# Side-chain swaps in a minibinder against a Mastigocoleus DUF1830 protein

The starting design was an 89-residue helical minibinder, modelled against a DUF1830 domain-containing protein from Mastigocoleus.

Target sequence: MTQKFQAGQIVYLQEGDTRLYAEVIQVVASRQLCWVRPLFLEVKSGDEEPQITGLQEAFDLLWSISLFYPALDVEVINSICQISQEGSKSEMTPSICKQKLNEFIHRVWQSQKNANLSDEK

Starting binder sequence: SREAREAFVKALEDPDFDKIFIRKLKEEIKKGKFTEEVLKEIFGKSEFYKEIFELLKKIEGMSEEEAEKLYRENLFAFAPIILYLFLPQ

The two are predicted to dock like this:
Amino acid sequence: MTQKFQAGQIVYLQEGDTRLYAEVIQVVASRQLCWVRPLFLEVKSGDEEPQITGLQEAFDLLWSISLFYPALDVEVINSICQISQEGSKSEMTPSICKQKLNEFIHRVWQSQKNANLSDEK
Amino acid sequence: SREAREAFVKALEDPDFDKIFIRKLKEEIKKGKFTEEVLKEIFGKSEFYKEIFELLKKIEGMSEEEAEKLYRENLFAFAPIILYLFLPQ
Repeated sequence: MTQKFQAGQIVYLQEGDTRLYAEVIQVVASRQLCWVRPLFLEVKSGDEEPQITGLQEAFDLLWSISLFYPALDVEVINSICQISQEGSKSEMTPSICKQKLNEFIHRVWQSQKNANLSDEK
Repeated sequence: SREAREAFVKALEDPDFDKIFIRKLKEEIKKGKFTEEVLKEIFGKSEFYKEIFELLKKIEGMSEEEAEKLYRENLFAFAPIILYLFLPQ
């Protein structure tokens, strides 16, 4: 089973109610890795409006290709427009963006680690 | 930078990258590179960096083969370290 993404493509990784949307920088097919640059986090809690957090000046990620799914164009466009309208507010420092991203990554790792431990007997 | 990114991709495509990475990681651990302060810079102020700190202590005492297995089983935890070591600031 092969998943192929291209540089510039928008993909997402989901954990619980949160999606990390990112741009593919490079696919390293020989190692089944995808180098991505985070764009925003989307938290959909409740029924109405998802919470969008831009990840300006966070850090790049290097993860397995199998964990990403292609993003729907309409979802990405709407979120980018919202972030652009809020772009003059600078309450989100690089340190805060990095912390939010790391909290998400930590939850993903814990989910993967628990699945692996259950399989090991 | 673009040059650093291209060099990093070439390193990742090396079939021996896992061995190269683990040797470099153990060398840097031995030098005391990965203090809690450095791990906070890489992983933030979450419980994440504390779990990474314990993981690196385990690696210090492992053979290279055991460390390679642990790395492959925990790529999410090691990916930020790979980026830190191979993408200069």

All structures and effects described here came from computational prediction, and none was measured.

The binder's first helix lay against the target's strands, with Arg5 and Phe8 on target Trp35 and Leu12 on target Val28 and Leu62. Nearby, binder Asp18 formed a salt bridge with target Arg31. Binder helix 4 placed Phe48, Glu51, Ile52 and Leu55 along a target helix bearing Trp109, and binder helix 6 spanned both surfaces. Each mutant was compared with its parent, the best design up to that point.

## 1. E41D

The E41D mutant was predicted to bind neither more strongly nor more weakly than the parent, and was not kept. Binder Glu41, in helix 3, hydrogen-bonded through its backbone to target Lys98. The shorter aspartate preserved that bond and added a salt bridge to the same lysine, perhaps too exposed to water to contribute much.

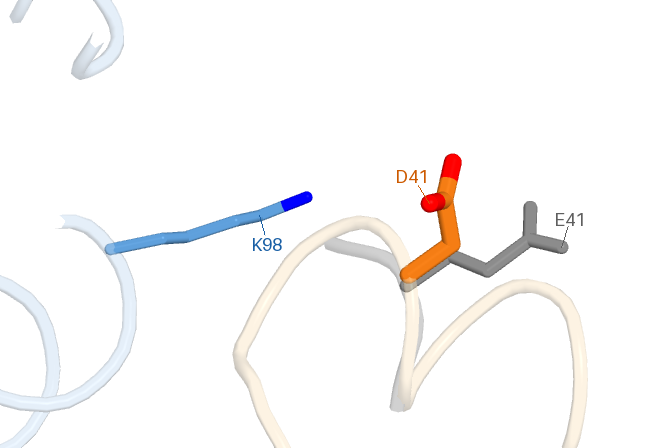
The E41D swap beside target Lys98, with the old side chain in gray, the new one in orange and target residues in blue. Only one of the repeated predictions is pictured each time, with dashes for its possible hydrogen bonds; the text counts only contacts that most of the models share.

## 2. L12H and D18L

With L12H and D18L together, predicted binding deteriorated, and the parent was retained. Binder Leu12 had packed on target Val28 and Leu62, while Asp18, in helix 2, had paired with target Arg31. The mutant could not be placed reliably, so its contacts were unknown. A polar ring on a hydrophobic patch and the removal of a complementary charge were both plausible causes.

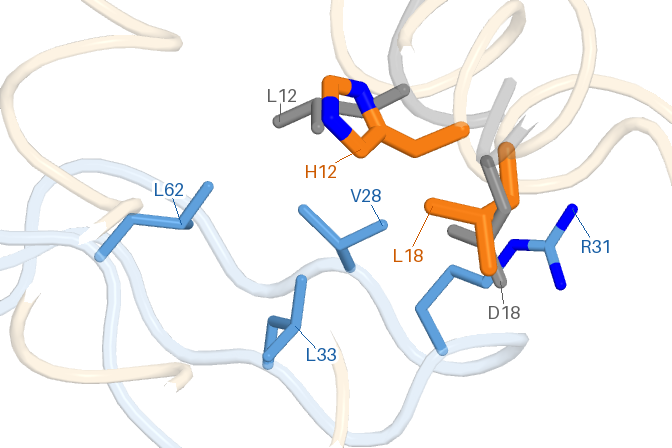
The L12H and D18L swaps with target Val28, Arg31, Leu33 and Leu62.

## 3. E13V

The E13V mutant was modelled as equivalent to the parent and was set aside. Binder Glu13, in helix 1, only grazed target Val28 and Ser30, and valine did the same. The position seemed too peripheral for the change from charged to hydrophobic to matter.

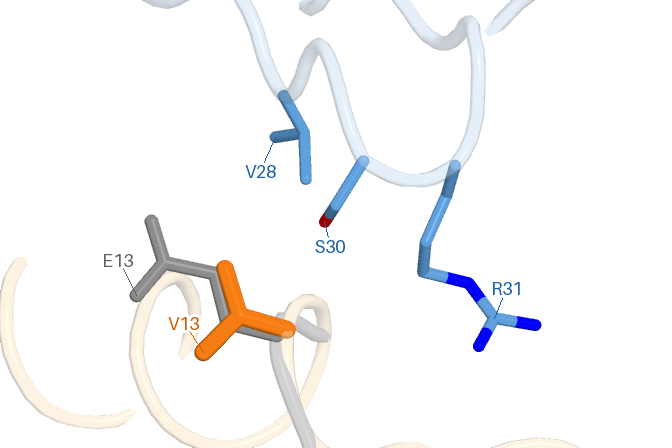
The E13V swap near target Val28, Ser30 and Arg31.

## 4. S46N and P80Q

The predicted affinity of the S46N and P80Q mutant came out ahead, making it the new parent. Neither original residue had made a lasting contact. Binder Asn46, in a loop, now brushed target Gln99 and Glu103, and Gln80, in helix 6, packed on target Leu61, although binder Phe76 lost its contact with target Gln112. Glutamine reaches farther than proline and restores a backbone NH to the helix, either of which may have helped, but the two swaps were not tested separately.

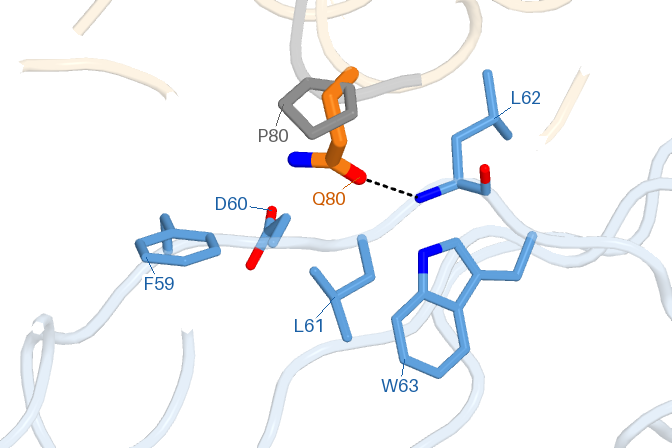
The P80Q swap beside the target segment from Phe59 to Trp63.

## 5. I52D and L55F

Modelled in the complex, the I52D and L55F mutant appeared to be a weaker binder and was dropped. Binder Ile52 and Leu55, in helix 4, had both packed on target Trp109, whereas neither replacement held a contact. Binder Phe48 also left target Ile105, and Glu51 lost its packing on target Trp109 and its hydrogen bond to Gln110. Binder Phe76 regained target Gln112. A carboxylate suits an indole face poorly and phenylalanine may have been too bulky, so either could have unsettled the helix.

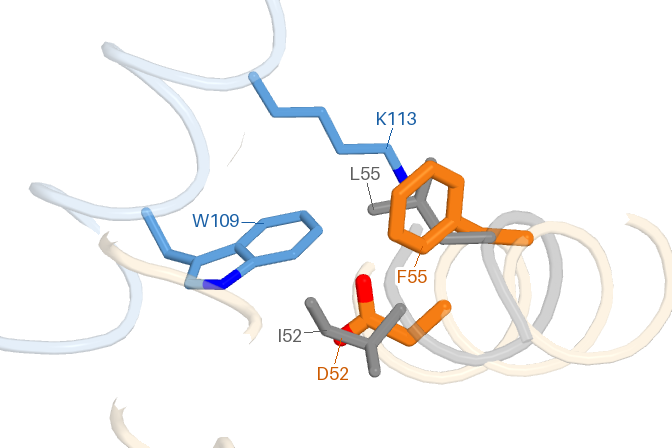
The I52D and L55F swaps near target Trp109 and Lys113, with the old binder laid onto the new pose.

## 6. F76W and A77K

Carrying F76W and A77K lowered the binder's expected affinity, so the parent stood. Binder Phe76, in helix 6, had nestled among target Trp63, Leu67, Ile105, Val108 and Trp109, but tryptophan reached only Trp63 and Trp109. Binder Lys77 packed on target Trp109 as alanine had, while Glu51 lost its hydrogen bond to target Gln110. Both swaps added bulk, which suggested crowding without showing which was responsible.

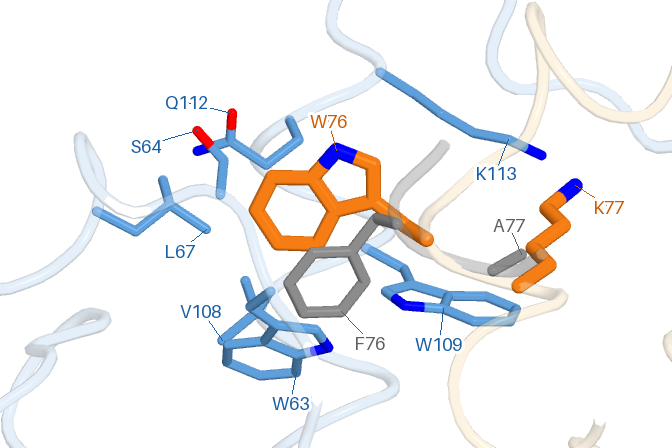
The F76W and A77K swaps among target Trp63, Leu67, Val108 and Trp109.

## 7. K45R

Built from the parent, the K45R mutant was computed to be no stronger and no weaker, and was not adopted. Binder Lys45, in a loop, had no persistent target contact, and arginine merely skimmed target Gln99. The swap preserved the positive charge and found no firm partner.

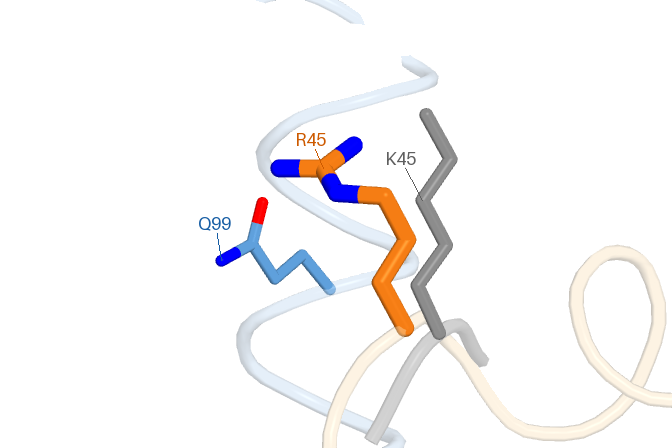
The K45R swap near target Gln99.

## 8. A77F and I82L

For A77F with I82L, predicted binding declined, and both swaps were discarded. In binder helix 6, Phe77 kept alanine's contact with target Trp109 and also reached Lys113. Leu82, however, lost the faint contact of Ile82 with target Leu62, and binder Leu12 also came away from Leu62. A large ring at position 77 may have shifted the binder off the strands, though the altered branching at position 82 could also have been responsible.

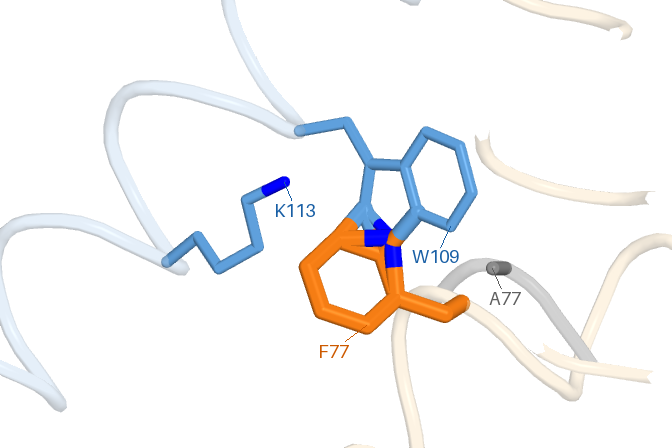
The A77F swap beside target Trp109 and Lys113.

## 9. E73S

The E73S mutant was comparable to the parent in the model and was not retained. Binder Glu73, in helix 5, had only brushed target Asn116, and serine made no regular contact. Elsewhere, the binder's Ile42 backbone gained a hydrogen bond to target Asn102, while its Asp14 backbone lost one to target Arg31. Binder Phe76 traded target Ile105 for Gln112. The glutamate side chain appeared dispensable.

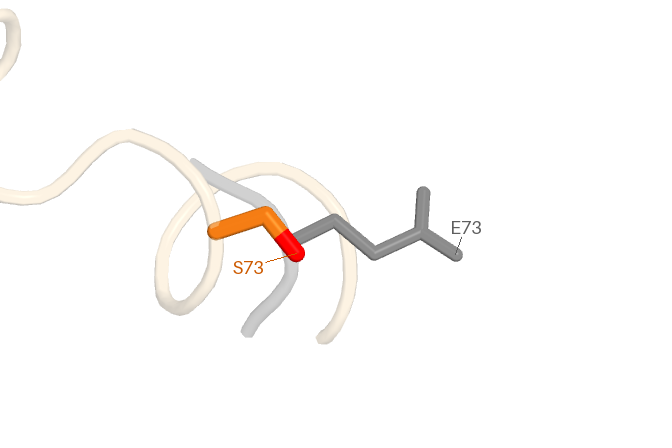
The E73S swap, with no target residue close enough to be drawn.

## 10. L75F

Set against the parent, L75F came out ahead in predicted affinity and was carried forward. Binder Leu75, in helix 6, had scarcely reached target Leu33, whereas the larger phenylalanine packed against it. The backbone hydrogen bond from binder Asp14 to target Arg31 was lost. Closer hydrophobic packing may have contributed to the gain, but this did not establish that the position required a ring.

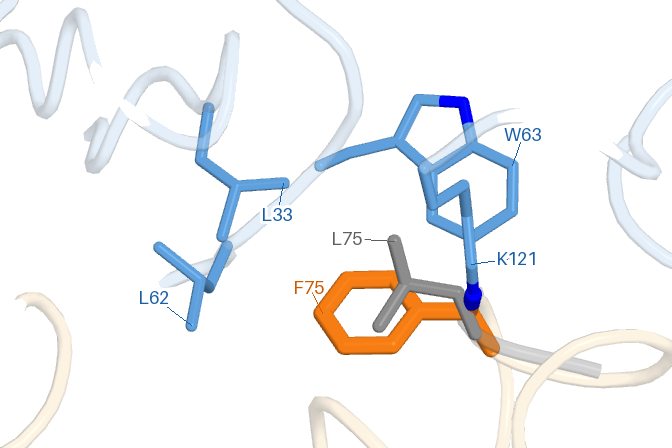
The L75F swap near target Leu33, Leu62 and Trp63.

## 11. E51Y

In the modelled complex, E51Y seemed to weaken binding, and it was rejected. Binder Glu51, in helix 4, had hydrogen-bonded to target His106 and Gln110, formed a salt bridge with Lys113 and packed on Trp109. Tyrosine kept only the packing. Binder Ile52, Leu55 and Asn74 also lost interactions with target Trp109. The carboxylate probably tied down the polar rim around this tryptophan in a way that a bulky, neutral ring could not.

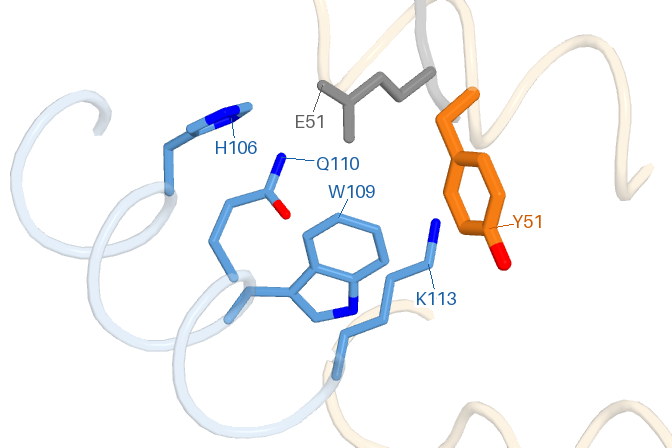
The E51Y swap with target His106, Trp109, Gln110 and Lys113.

## 12. F48N

With F48N, affinity was expected to fall, and the parent was kept. Binder Phe48, in helix 4, had covered target Ile105, His106 and Trp109. Asparagine stayed on His106 and hydrogen-bonded to the backbone of target Asn102, as binder Phe43 gained a backbone bond to that same residue. Binder Asn74 lost both its hydrogen bond and its packing with target Trp109. The new polar contacts apparently could not replace the hydrophobic surface buried by the ring.

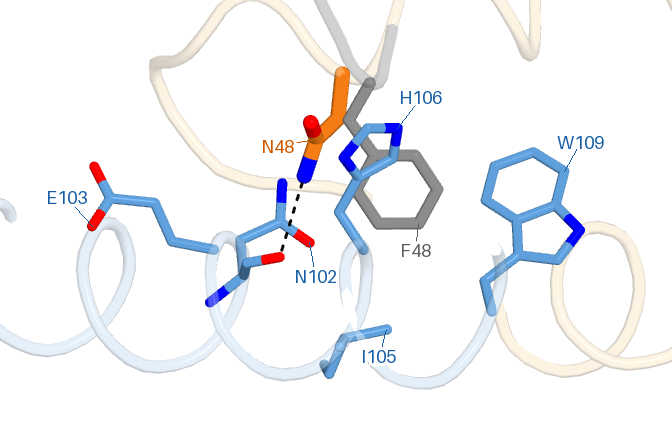
The F48N swap with target Asn102, Ile105, His106 and Trp109.

## 13. F76Y

The F76Y mutant was predicted to be neither the stronger nor the weaker binder, and was passed over. Binder Tyr76 kept phenylalanine's contact with target Trp63 but exchanged Ile105, Val108 and Trp109 for Ser64, Leu67 and Gln112. The hydroxyl may have drawn the ring toward more polar neighbours, with gains and losses roughly balancing.

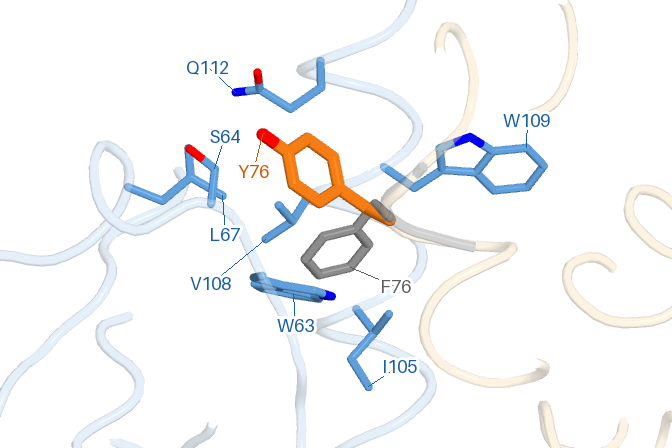
The F76Y swap among target Trp63, Ser64, Leu67, Trp109 and Gln112.

## 14. K45R

When K45R was repeated on the current parent, predicted binding held steady, and lysine was retained. Binder Lys45 now hydrogen-bonded to target Gln99 through its backbone, and arginine did likewise. A main-chain bond would be expected to survive such a conservative swap.

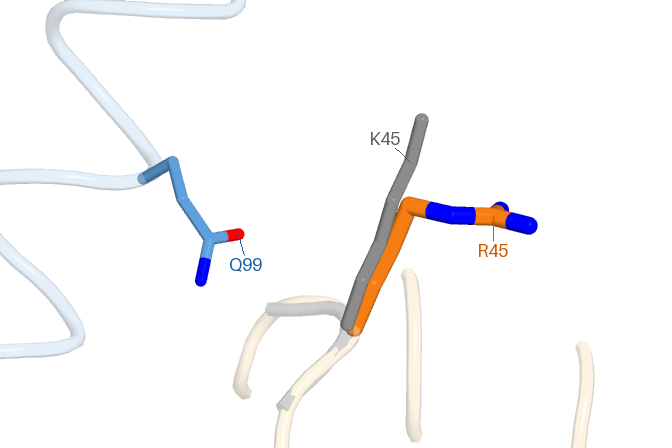
The K45R swap beside target Gln99.

## 15. R5F

The R5F mutant matched the parent in computed affinity and was not taken forward. Binder Arg5, in helix 1, had packed on target Ile25 and Trp35 and hydrogen-bonded to the Ile25 backbone. Phenylalanine kept the packing without the bond, and binder Phe75 gained a contact with target Leu62. Either a long aliphatic stem or a ring seemed able to cover this patch.

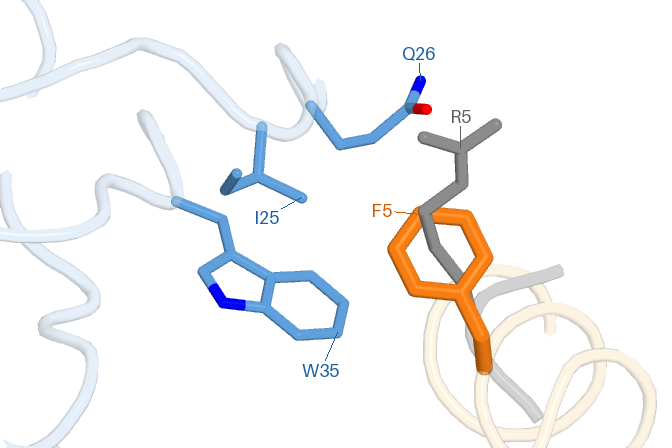
The R5F swap with target Ile25, Gln26 and Trp35.

## 16. F76I

The predicted affinity of the F76I mutant exceeded that of the parent, which it replaced. Binder Ile76 kept phenylalanine's contacts with target Trp63, Val108 and Trp109, gave up Ile105, and added Leu67 and Gln112. It thus reached both sides of the pocket between which phenylalanine and tyrosine had divided. Since phenylalanine had touched these same residues in the starting design, the advantage probably lay in the fit of a compact, branched side chain.

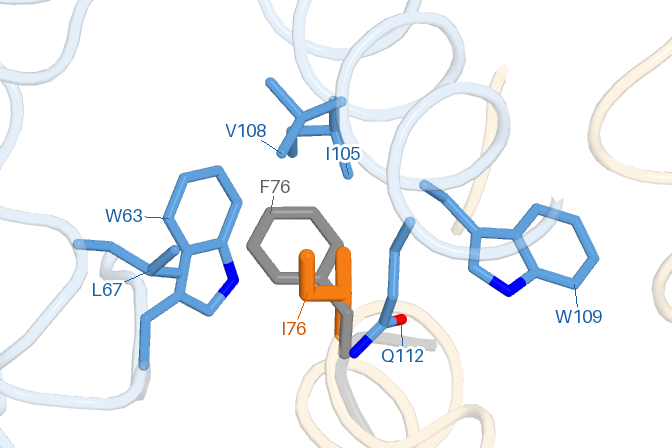
The F76I swap among target Trp63, Leu67, Val108, Trp109 and Gln112.

## 17. F75K

In complex with the target, the F75K mutant looked no different in predicted strength, so phenylalanine stayed. Binder Phe75 had packed on target Leu33 and Leu62, and lysine held neither contact. Hydrogen bonds appeared from the backbone of binder Ile42 to target Asn102 and from binder Gln80 to the backbone of target Asp60. These may have compensated, but packing alone did not explain why phenylalanine had outperformed leucine yet only tied with lysine.

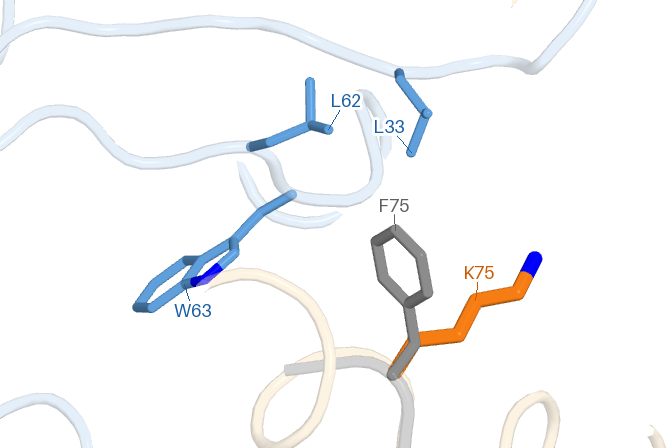
The F75K swap near target Leu33, Leu62 and Trp63.

## 18. R23K

With R23K, the binder's affinity was expected to stay level, and the swap was not kept. Neither arginine nor lysine at this helix 2 position engaged the target, and the charge was unchanged. The backbone bond from binder Ile42 to target Asn102 appeared again, without evident benefit.

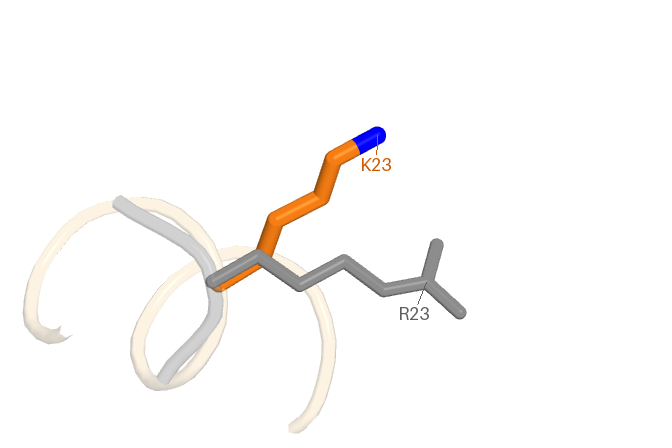
The R23K swap, with no target residue near enough to be shown.

## The best design and what the predictions favored

The best design carried S46N, P80Q, L75F and F76I. It was predicted to bind far better than the starting design, and its interface was modelled with confidence.

Final binder sequence: SREAREAFVKALEDPDFDKIFIRKLKEEIKKGKFTEEVLKEIFGKNEFYKEIFELLKKIEGMSEEEAEKLYRENFIAFAQIILYLFLPQ

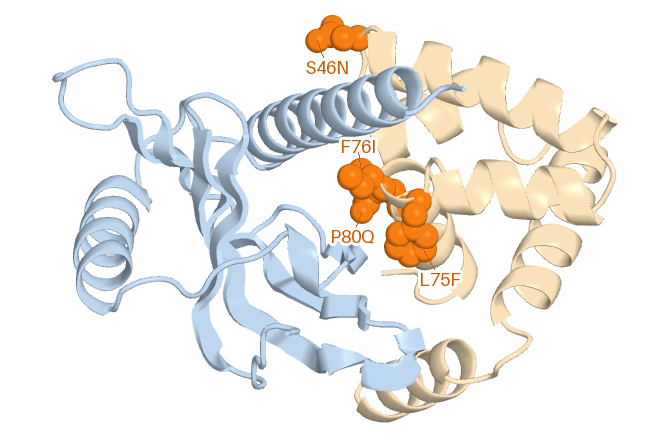
The whole final complex, with the target in pale blue, the binder in pale orange and the side chains that differ from the start as orange spheres.

The predictions favored a binder that enclosed target Trp109, with an aromatic ring at binder position 48, aliphatic side chains at 52 and 55, a small residue at 77 and a hydrogen bond from Asn74. At the rim, they favored glutamate at 51, facing target His106, Gln110 and Lys113. In the pocket between target Trp63 and Trp109, isoleucine at binder position 76 fared better than the aromatic residues tried.

On the strands, the favored design kept binder Leu12 on target Val28 and Leu62, Asp18 opposite target Arg31, and Arg5, Phe8, Val9 and Leu87 around target Trp35. Binder Gln80, which had arrived together with Asn46, finally rested on target Phe59, and Phe75 covered target Leu33 and Leu62, although lysine served about as well there. Binder positions 5, 13, 23, 41, 45 and 73 tolerated the swaps tried without predicted gain.

The clearest changes to avoid were a small polar residue at binder position 48 and a neutral ring in place of the acid at 51. Paired swaps also argued, less specifically, against disturbing Leu12 and Asp18 or placing extra bulk or a carboxylate against target Trp109.